Engineer: Which surface does this antibody Fv cover on its target, a heavy-metal-associated domain-containing protein from Actinomycetota?

Target: MDEFVLGVTGMDCGACERRIEVSLGKVAGVRRVFADHDANQVRVVLDQGGSEAAVRATITAAGFQVKL

Starting design: VH: QVQLVQSGAEVKKPGSSVKVSCKASGGIFSDNEISWVRQAPGQGLEWMGWIDLSDGLKNYAQKFQGRVIITADESSNTAYMELNSLKSEDTAVYYCAKEGSHLDSDGDEHPIPGFSIWGQGTMVTVSS VL: DIVLTQTPLSLPVSLGDQASISCRSSQSLLQFFGNQRLHWYLQKPGQSPKLLIYKVSTRASGVPDRFSGSGSGTDFTLKISRVEAEDLGVYFCSQSTQGADATFGAGTKLELK

Predicted starting complex, target first:
Amino acid sequence: MDEFVLGVTGMDCGACERRIEVSLGKVAGVRRVFADHDANQVRVVLDQGGSEAAVRATITAAGFQVKL
Amino acid sequence: QVQLVQSGAEVKKPGSSVKVSCKASGGIFSDNEISWVRQAPGQGLEWMGWIDLSDGLKNYAQKFQGRVIITADESSNTAYMELNSLKSEDTAVYYCAKEGSHLDSDGDEHPIPGFSIWGQGTMVTVSS
Amino acid sequence: DIVLTQTPLSLPVSLGDQASISCRSSQSLLQFFGNQRLHWYLQKPGQSPKLLIYKVSTRASGVPDRFSGSGSGTDFTLKISRVEAEDLGVYFCSQSTQGADATFGAGTKLELK
């Protein structure tokens, strides 16, 4: 079970947090998501078989920028 | 100041469907998200689902998955909640609700988590 | 699902009393960044709910300072230092810790003795 934090810019509001959390919750292998716009960070917990690359792609598709 | 105005009360028979509207008006905020929450008489609050009006991204509570359809018309700032296969236990007041925000002294928008803006409620009565 | 259990379900008071309402979560609400998405609402008869306190302890705009929220993890408390007639009604706790989902406690009715 992997856990990591991504830097994410463009989260200007609480609605942005919810949008990211809902979008990532639909990604296979994502167990938990915590988005915090004040910190510009998203914490993700993956099950076995989850993909960080899919998580990054989903955040980008939702309209936000992912940092390394 | 954003306001949420809902459609009027409805009386329905078991097995039928109801569609409640919620129009957002006033204010100039770009936040386009609406939740639906219901309350049976004398009971607590029950979240049903959520929609982002900008692109139709939505999520339903598991209890209502398969019976609820939440839709939006972005051009009119209106969300809709349709509940199918009505039963007497679906008698409730149905609310739409949204989170608010405030502008700080620098003009930056800050969210207020939690539902600070509520519609007036729509009573739906299901009886034979 | 996260279940919120409120106690007491009914709280009879006299005006001027201190009141305390408990909300217990079936799971910890601690998030990675220290924030907890635990909120309190007041609903008066015939009205929509009104947000009182968000993120455990932050009062919403226009809420008097006699209302205070506290707690962490699984145990949360709303206190009213001196109950006024306008404070009567049903209080709900709510959480929005994951996704767009929200859950609510069953409510605590604050009423006169």

Analyst: VH covers a helix carrying R18, R19 and V22, plus the preceding loop. VL reaches E17 and E21 on that helix and the strands around F34, Q41 and R43. Numbering is sequential along each chain; binder residues are marked VH or VL, and unmarked ones are the target's. All structures and outcomes here are computed, so experiments might disagree.

Engineer: Would VH E33->V with VL A100->T tighten or loosen the grip?

Analyst: Loosen it, by prediction. VH E33 rests against A15 and forms a salt bridge with R18, while VL A100 grazes R18 and V22. Valine cannot pair with arginine, a plausible cost, but the variant has no reliable pose to confirm that.

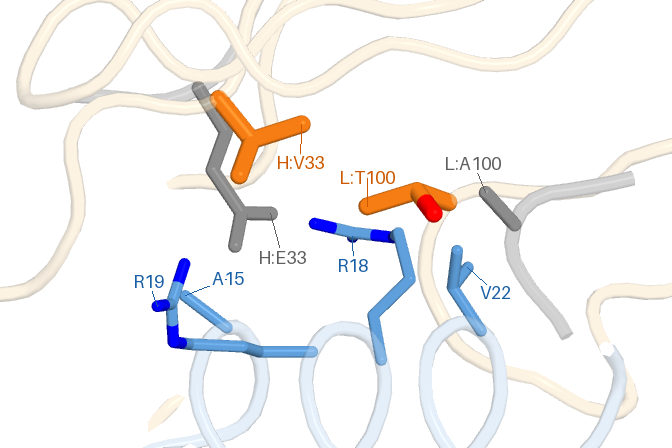
VH E33->V and VL A100->T laid onto the earlier pose near A15, R18, R19 and V22, with old side chains gray, new ones orange and target residues blue. The close-ups each come from a single predicted structure, whose polar contacts are dashed; only those that persist from model to model count as bonds in the text.

Engineer: Does VL R37->N with VL G99->Y strengthen or weaken the complex?

Analyst: It is predicted to weaken it. VL R37 bridges to E17 and E21 and hydrogen-bonds to the A35 backbone; the VL G99 backbone bonds to E21. Asparagine lacks the charge and tyrosine may crowd the site, though the new placement is uncertain.

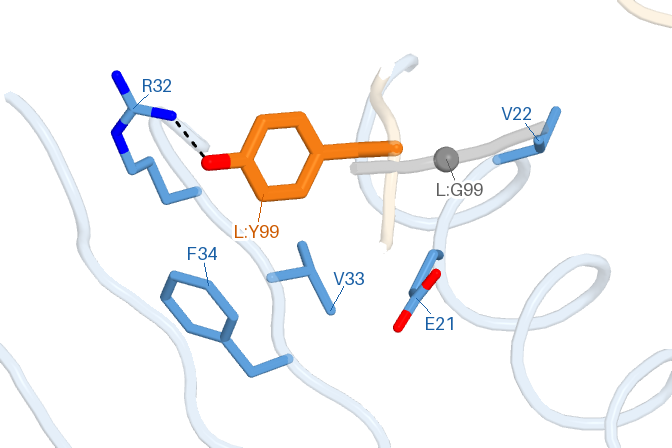
VL G99->Y near E21, V22, R32 and F34.

Engineer: Is VH E33->L with VH P111->S a gain, a loss or neutral?

Analyst: A predicted loss, again without a dependable pose. Leucine removes the acid facing R18, and serine replaces a rigid CDR-H3 proline lying against C13, G14 and H37. Either could matter.

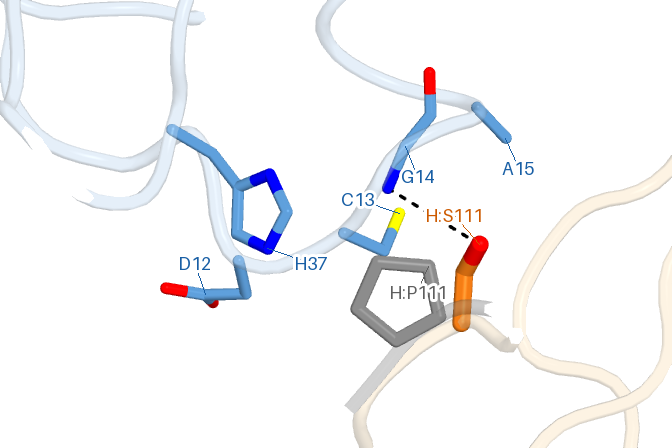
VH P111->S near C13, G14 and H37.

Engineer: What do VH E99->D and VH E109->I do to binding?

Analyst: Predicted binding becomes stronger, and this becomes the working design. The shorter acid at VH 99 keeps the R18 salt bridge, though not the packing against it. VH 109 only brushes D12 before and after, but isoleucine may relieve repulsion between acids. VH D31 also gains a hydrogen bond to the G14 backbone. Neither mutation can take sole credit.

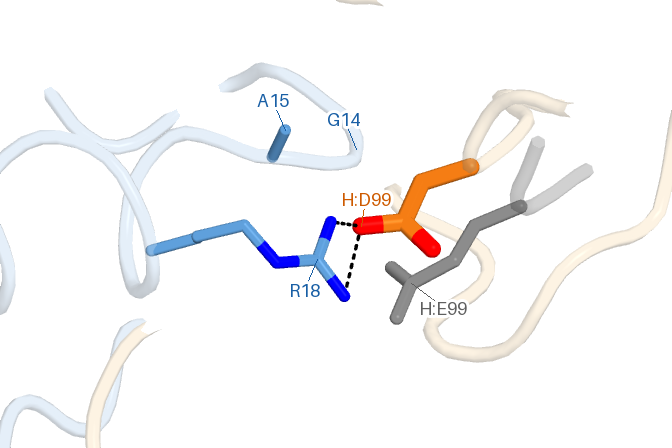
VH E99->D near G14, A15 and R18.

Engineer: Could VH D52->Q with VL F32->L boost affinity?

Analyst: No, the prediction is reduced binding. Glutamine at VH 52 lies against R19 without the aspartate's salt bridge, and VH D55 loses its own bridge to R19. Leucine at VL 32 keeps phenylalanine's contacts with V5 and R43, so lost charge pairing is the more visible explanation.

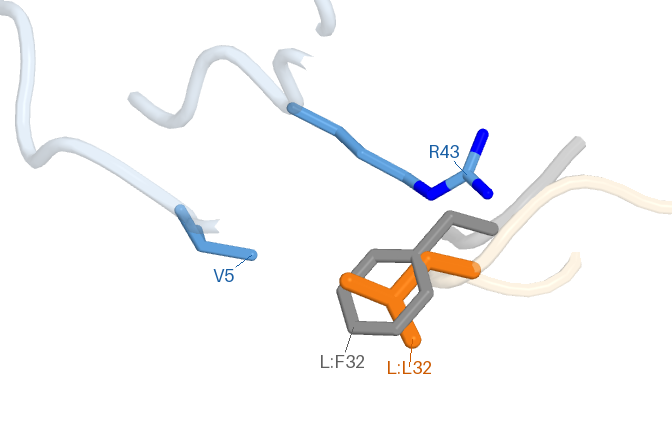
VL F32->L beside V5 and R43.

Engineer: Would VH D31->N with VH F115->R tighten or loosen the hold?

Analyst: Loosen it, in the model. VH 31 trades its G14 backbone bond for contact with A15. VH 115, formerly just skimming R18, now puts a positive charge beside it, probably a repulsive one. VH E33 regains a bridge to R18, but VH P111 leaves G14 and H37.

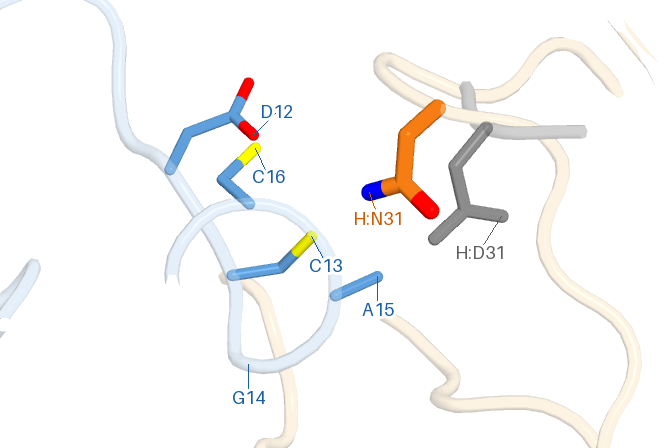
VH D31->N near C13, G14 and A15.

Engineer: Do VH S54->R and VL T97->W strengthen or weaken the complex?

Analyst: They strengthen the modelled complex, and both join the working design. VL 97 shifts from glancing contact with F34 to glancing contact with R32, and VL Q98 now packs against R32. VH 54 goes from grazing R19 to placing a like charge near it, which would normally be unfavorable. The contacts don't fully explain this gain.

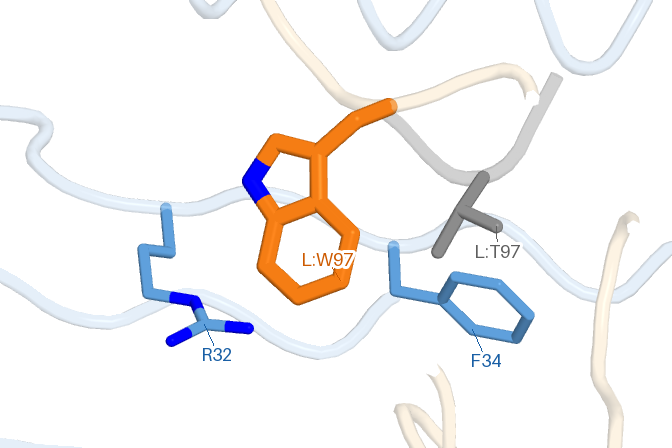
VL T97->W near R32 and F34.

Engineer: How would you label VH W50->V with VL D101->K?

Analyst: A large predicted loss, with no trustworthy pose. VH W50 spreads across R18, R19 and V22, a surface that small valine probably cannot cover. VL D101 has no lasting target contact, but reversing its charge near an arginine-bearing helix could also hurt.

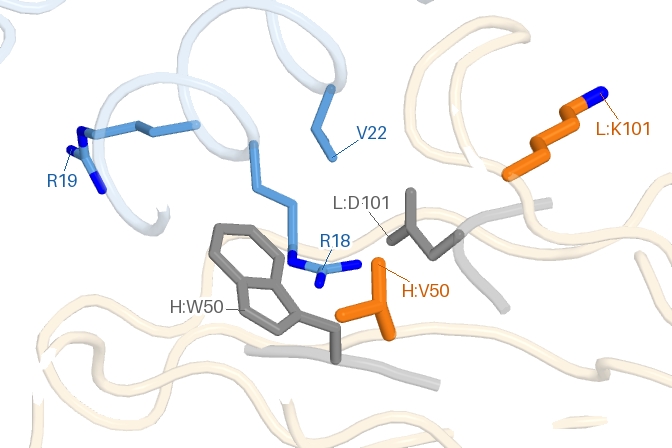
VH W50->V and VL D101->K with R18, R19 and V22.

Engineer: What consequence do VH L57->P and VH S101->F have?

Analyst: Computed binding becomes weaker. VH L57 lies on V22 and K26; proline touches V22 and S23 instead, and may strain CDR-H2. VH 101 scarcely meets G14 with either side chain, so the ring adds little. A new contact between VH I109 and C13 does not compensate.

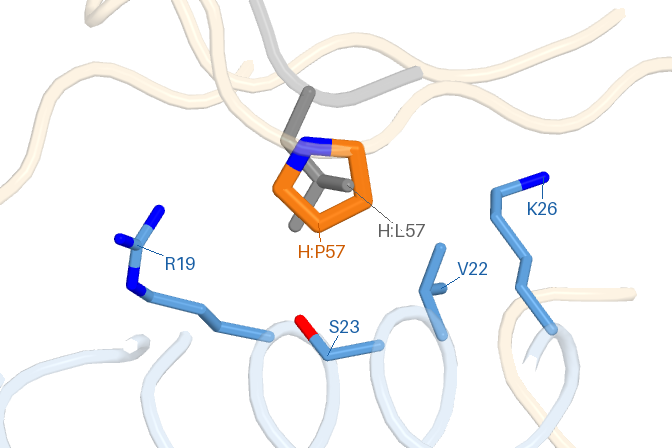
VH L57->P near V22, S23 and K26.

Engineer: Could VL F33->W with VL A100->T boost binding?

Analyst: Yes, the predicted boost is large, and both enter the working design. VL F33 by now only skims Q41 and R43. Tryptophan covers F34, A35, D36, A39, Q41 and R43 and hydrogen-bonds to Q41, as suits a broad ring with an NH donor. VL 100, previously without a steady partner, settles on V22.

Elsewhere, VH L57 gains S23, VH D99 gains A15 and VH I109 gains C13, while VL F32 and VL R37 leave F34. VL A100->T also appeared in a weaker variant, so its effect may depend on its companions.

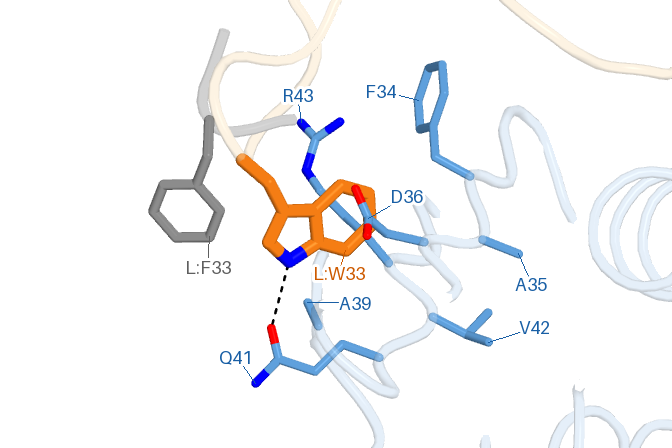
VL F33->W among F34, A35, D36, A39, Q41 and R43.

Engineer: Would VH D52->H with VH D99->R tighten or loosen the grip?

Analyst: Loosen it greatly, the prediction says. VH D52 pairs with R19, and VH D99 pairs with R18 while touching A15. Both acids disappear, and a positive charge arrives where R18 had a partner. That suggests an electrostatic mismatch, though no pose is reliable.

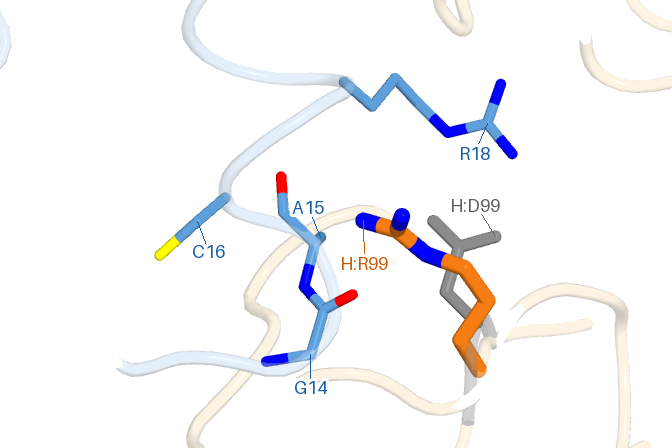
VH D99->R laid onto the earlier pose near G14, A15 and R18.

Engineer: Do VH H110->I and VL D101->E strengthen or weaken the complex?

Analyst: Neither, by prediction, so the working design stays. VH H110 packs against and hydrogen-bonds to H37, which isoleucine only brushes. The longer acid at VL 101 newly grazes R18. VH D31 recovers its G14 bond, while VH L57 leaves S23 and VH P111 leaves E17. These shifts may offset one another.

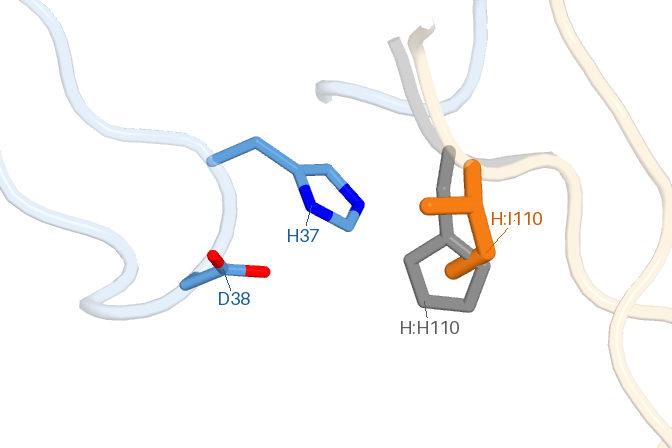
VH H110->I near H37 and D38.

Engineer: Gain, loss or neutral for VL W33->F with VL A60->L?

Analyst: A modelled loss. Phenylalanine keeps D36, A39 and Q41 but gives up F34, A35, R43 and the Q41 hydrogen bond. Smaller contacts shift in VH too. VL 60 has no steady target contact either way, so losing tryptophan is the likelier cause.

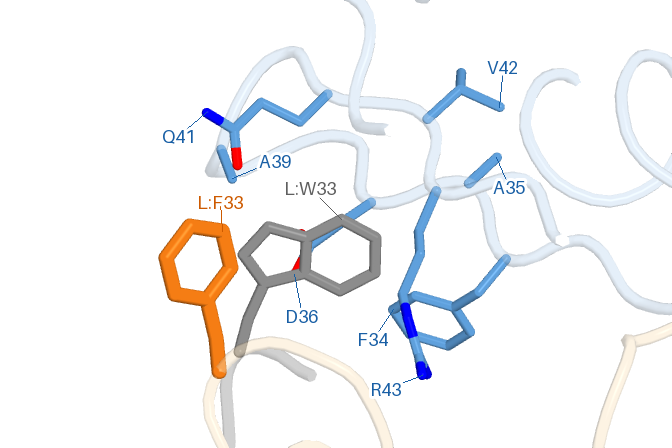
VL W33->F among F34, D36, A39, Q41 and R43.

Engineer: What follows from VL F32->Y with VL A102->I?

Analyst: Predicted binding is about unchanged, and neither is kept. Tyrosine sits on V5 and R43 as phenylalanine does, with no new bond from its hydroxyl. VL 102 goes from no steady contact to just brushing R18. VH L57 gains R19 and the VH I109 backbone bonds to H37, while VH D99 leaves A15.

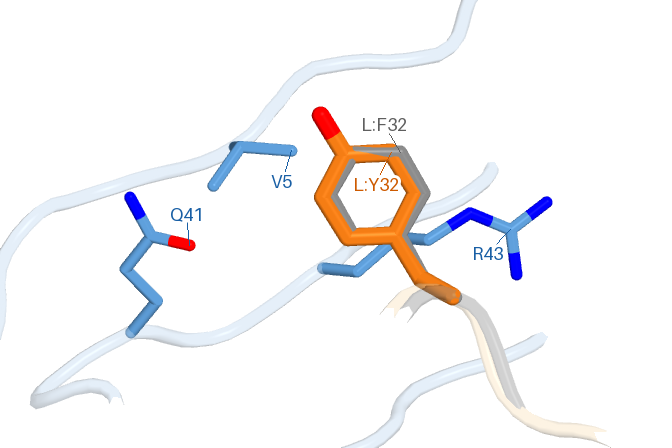
VL F32->Y near V5, Q41 and R43.

Engineer: Could VH G100->L with VL W33->H raise affinity?

Analyst: No, it is expected to lower it. VH 100 hardly touches G14 before or after. Histidine at VL 33 preserves the Q41 hydrogen bond but packs only on A39, suggesting that tryptophan's breadth matters beyond that bond. Neighboring contacts reshuffle, and leucine replacing a flexible glycine could contribute.

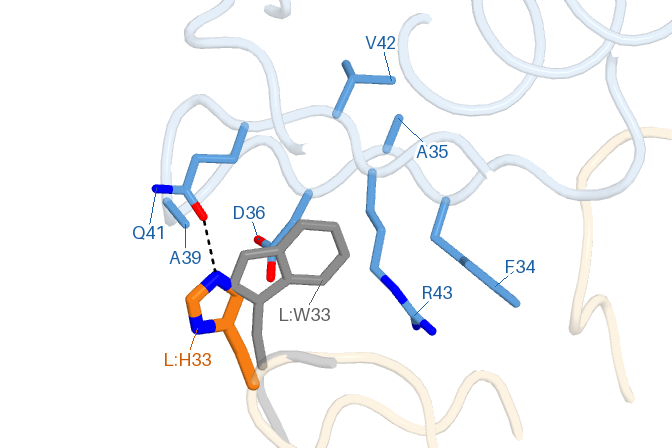
VL W33->H among F34, A39, Q41 and R43.

Engineer: Would VH H110->S with VL F32->L tighten or loosen the hold?

Analyst: The model has it loosening. Serine loses histidine's bond and packing with H37, and leucine this time loses V5 and R43. VL W33 also slips off A35. Both variants with leucine at VL 32 fare worse, hinting that an aromatic ring helps, though neither isolates it.

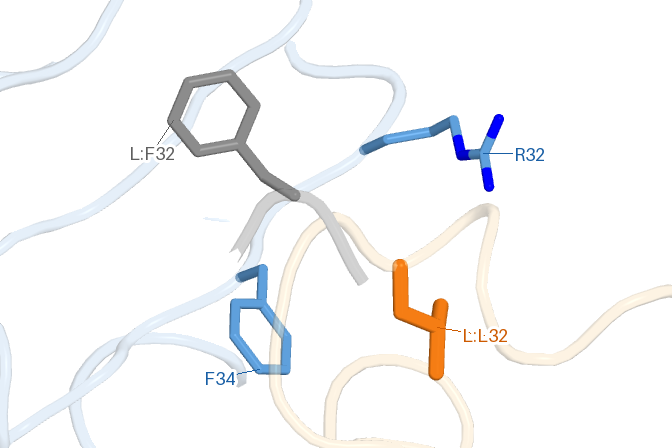
VL F32->L near R32 and F34, with the old binder laid onto the new pose.

Engineer: Does VH D31->L with VL F32->Y strengthen or weaken the complex?

Analyst: Neither, as computed, so these are not carried forward. VH 31 loses its contact with C13, apparently at little cost, and tyrosine again keeps V5 and R43. The VH I109 backbone bonds to H37 while VH D99 leaves A15.

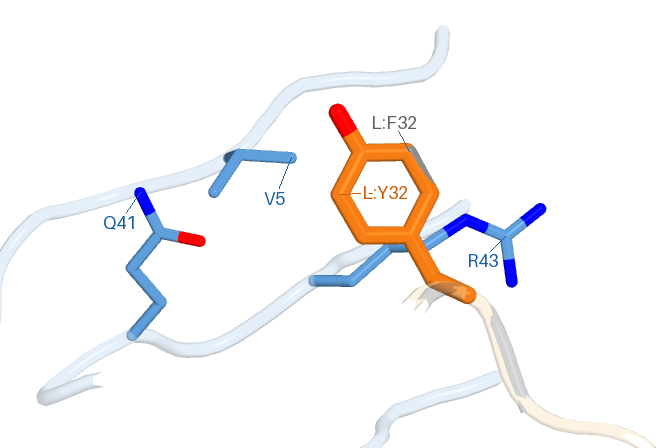
VL F32->Y beside V5, Q41 and R43.

Engineer: Which design comes out best overall?

Analyst: The one carrying VH S54->R, VH E99->D, VH E109->I, VL F33->W, VL T97->W and VL A100->T. Its predicted binding is far better than the start's, with a confidently modelled interface.

Final design: VH: QVQLVQSGAEVKKPGSSVKVSCKASGGIFSDNEISWVRQAPGQGLEWMGWIDLRDGLKNYAQKFQGRVIITADESSNTAYMELNSLKSEDTAVYYCAKDGSHLDSDGDIHPIPGFSIWGQGTMVTVSS VL: DIVLTQTPLSLPVSLGDQASISCRSSQSLLQFWGNQRLHWYLQKPGQSPKLLIYKVSTRASGVPDRFSGSGSGTDFTLKISRVEAEDLGVYFCSQSWQGTDATFGAGTKLELK

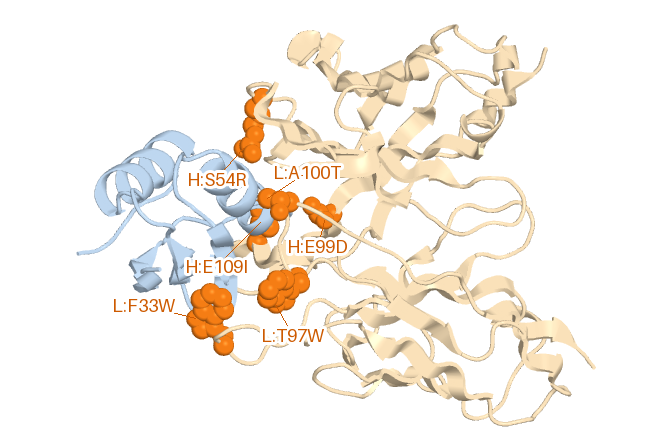
The whole final complex, with the target pale blue, the binder pale orange and side chains that differ from the start as orange spheres.

Engineer: What does this target want from a binder?

Analyst: On the helix, the predictions favor acids facing the arginines: VH D99 for R18, VH D52 and VH D55 for R19, with VH E33 kept nearby. They favor a broad ring at VH 50, VH L57 and VL T100 against V22, and positive VL R37 with small VL G99 opposite the acidic E17 and E21 patch. Beside the target's loop, they favor retaining VH I109 and VH P111.

On the strands, the best support is for tryptophan at VL 33, combining wide coverage with a bond to Q41. Phenylalanine or tyrosine suits VL 32, and VL W97 and VL Q98 cover R32 and F34.

The predictions discourage removing those acids, shrinking either the VH 50 or VL 33 tryptophan, and adding positive charge near R18, although VH R54 is tolerated near R19. Since the mutations come in pairs, each single-position preference remains an inference.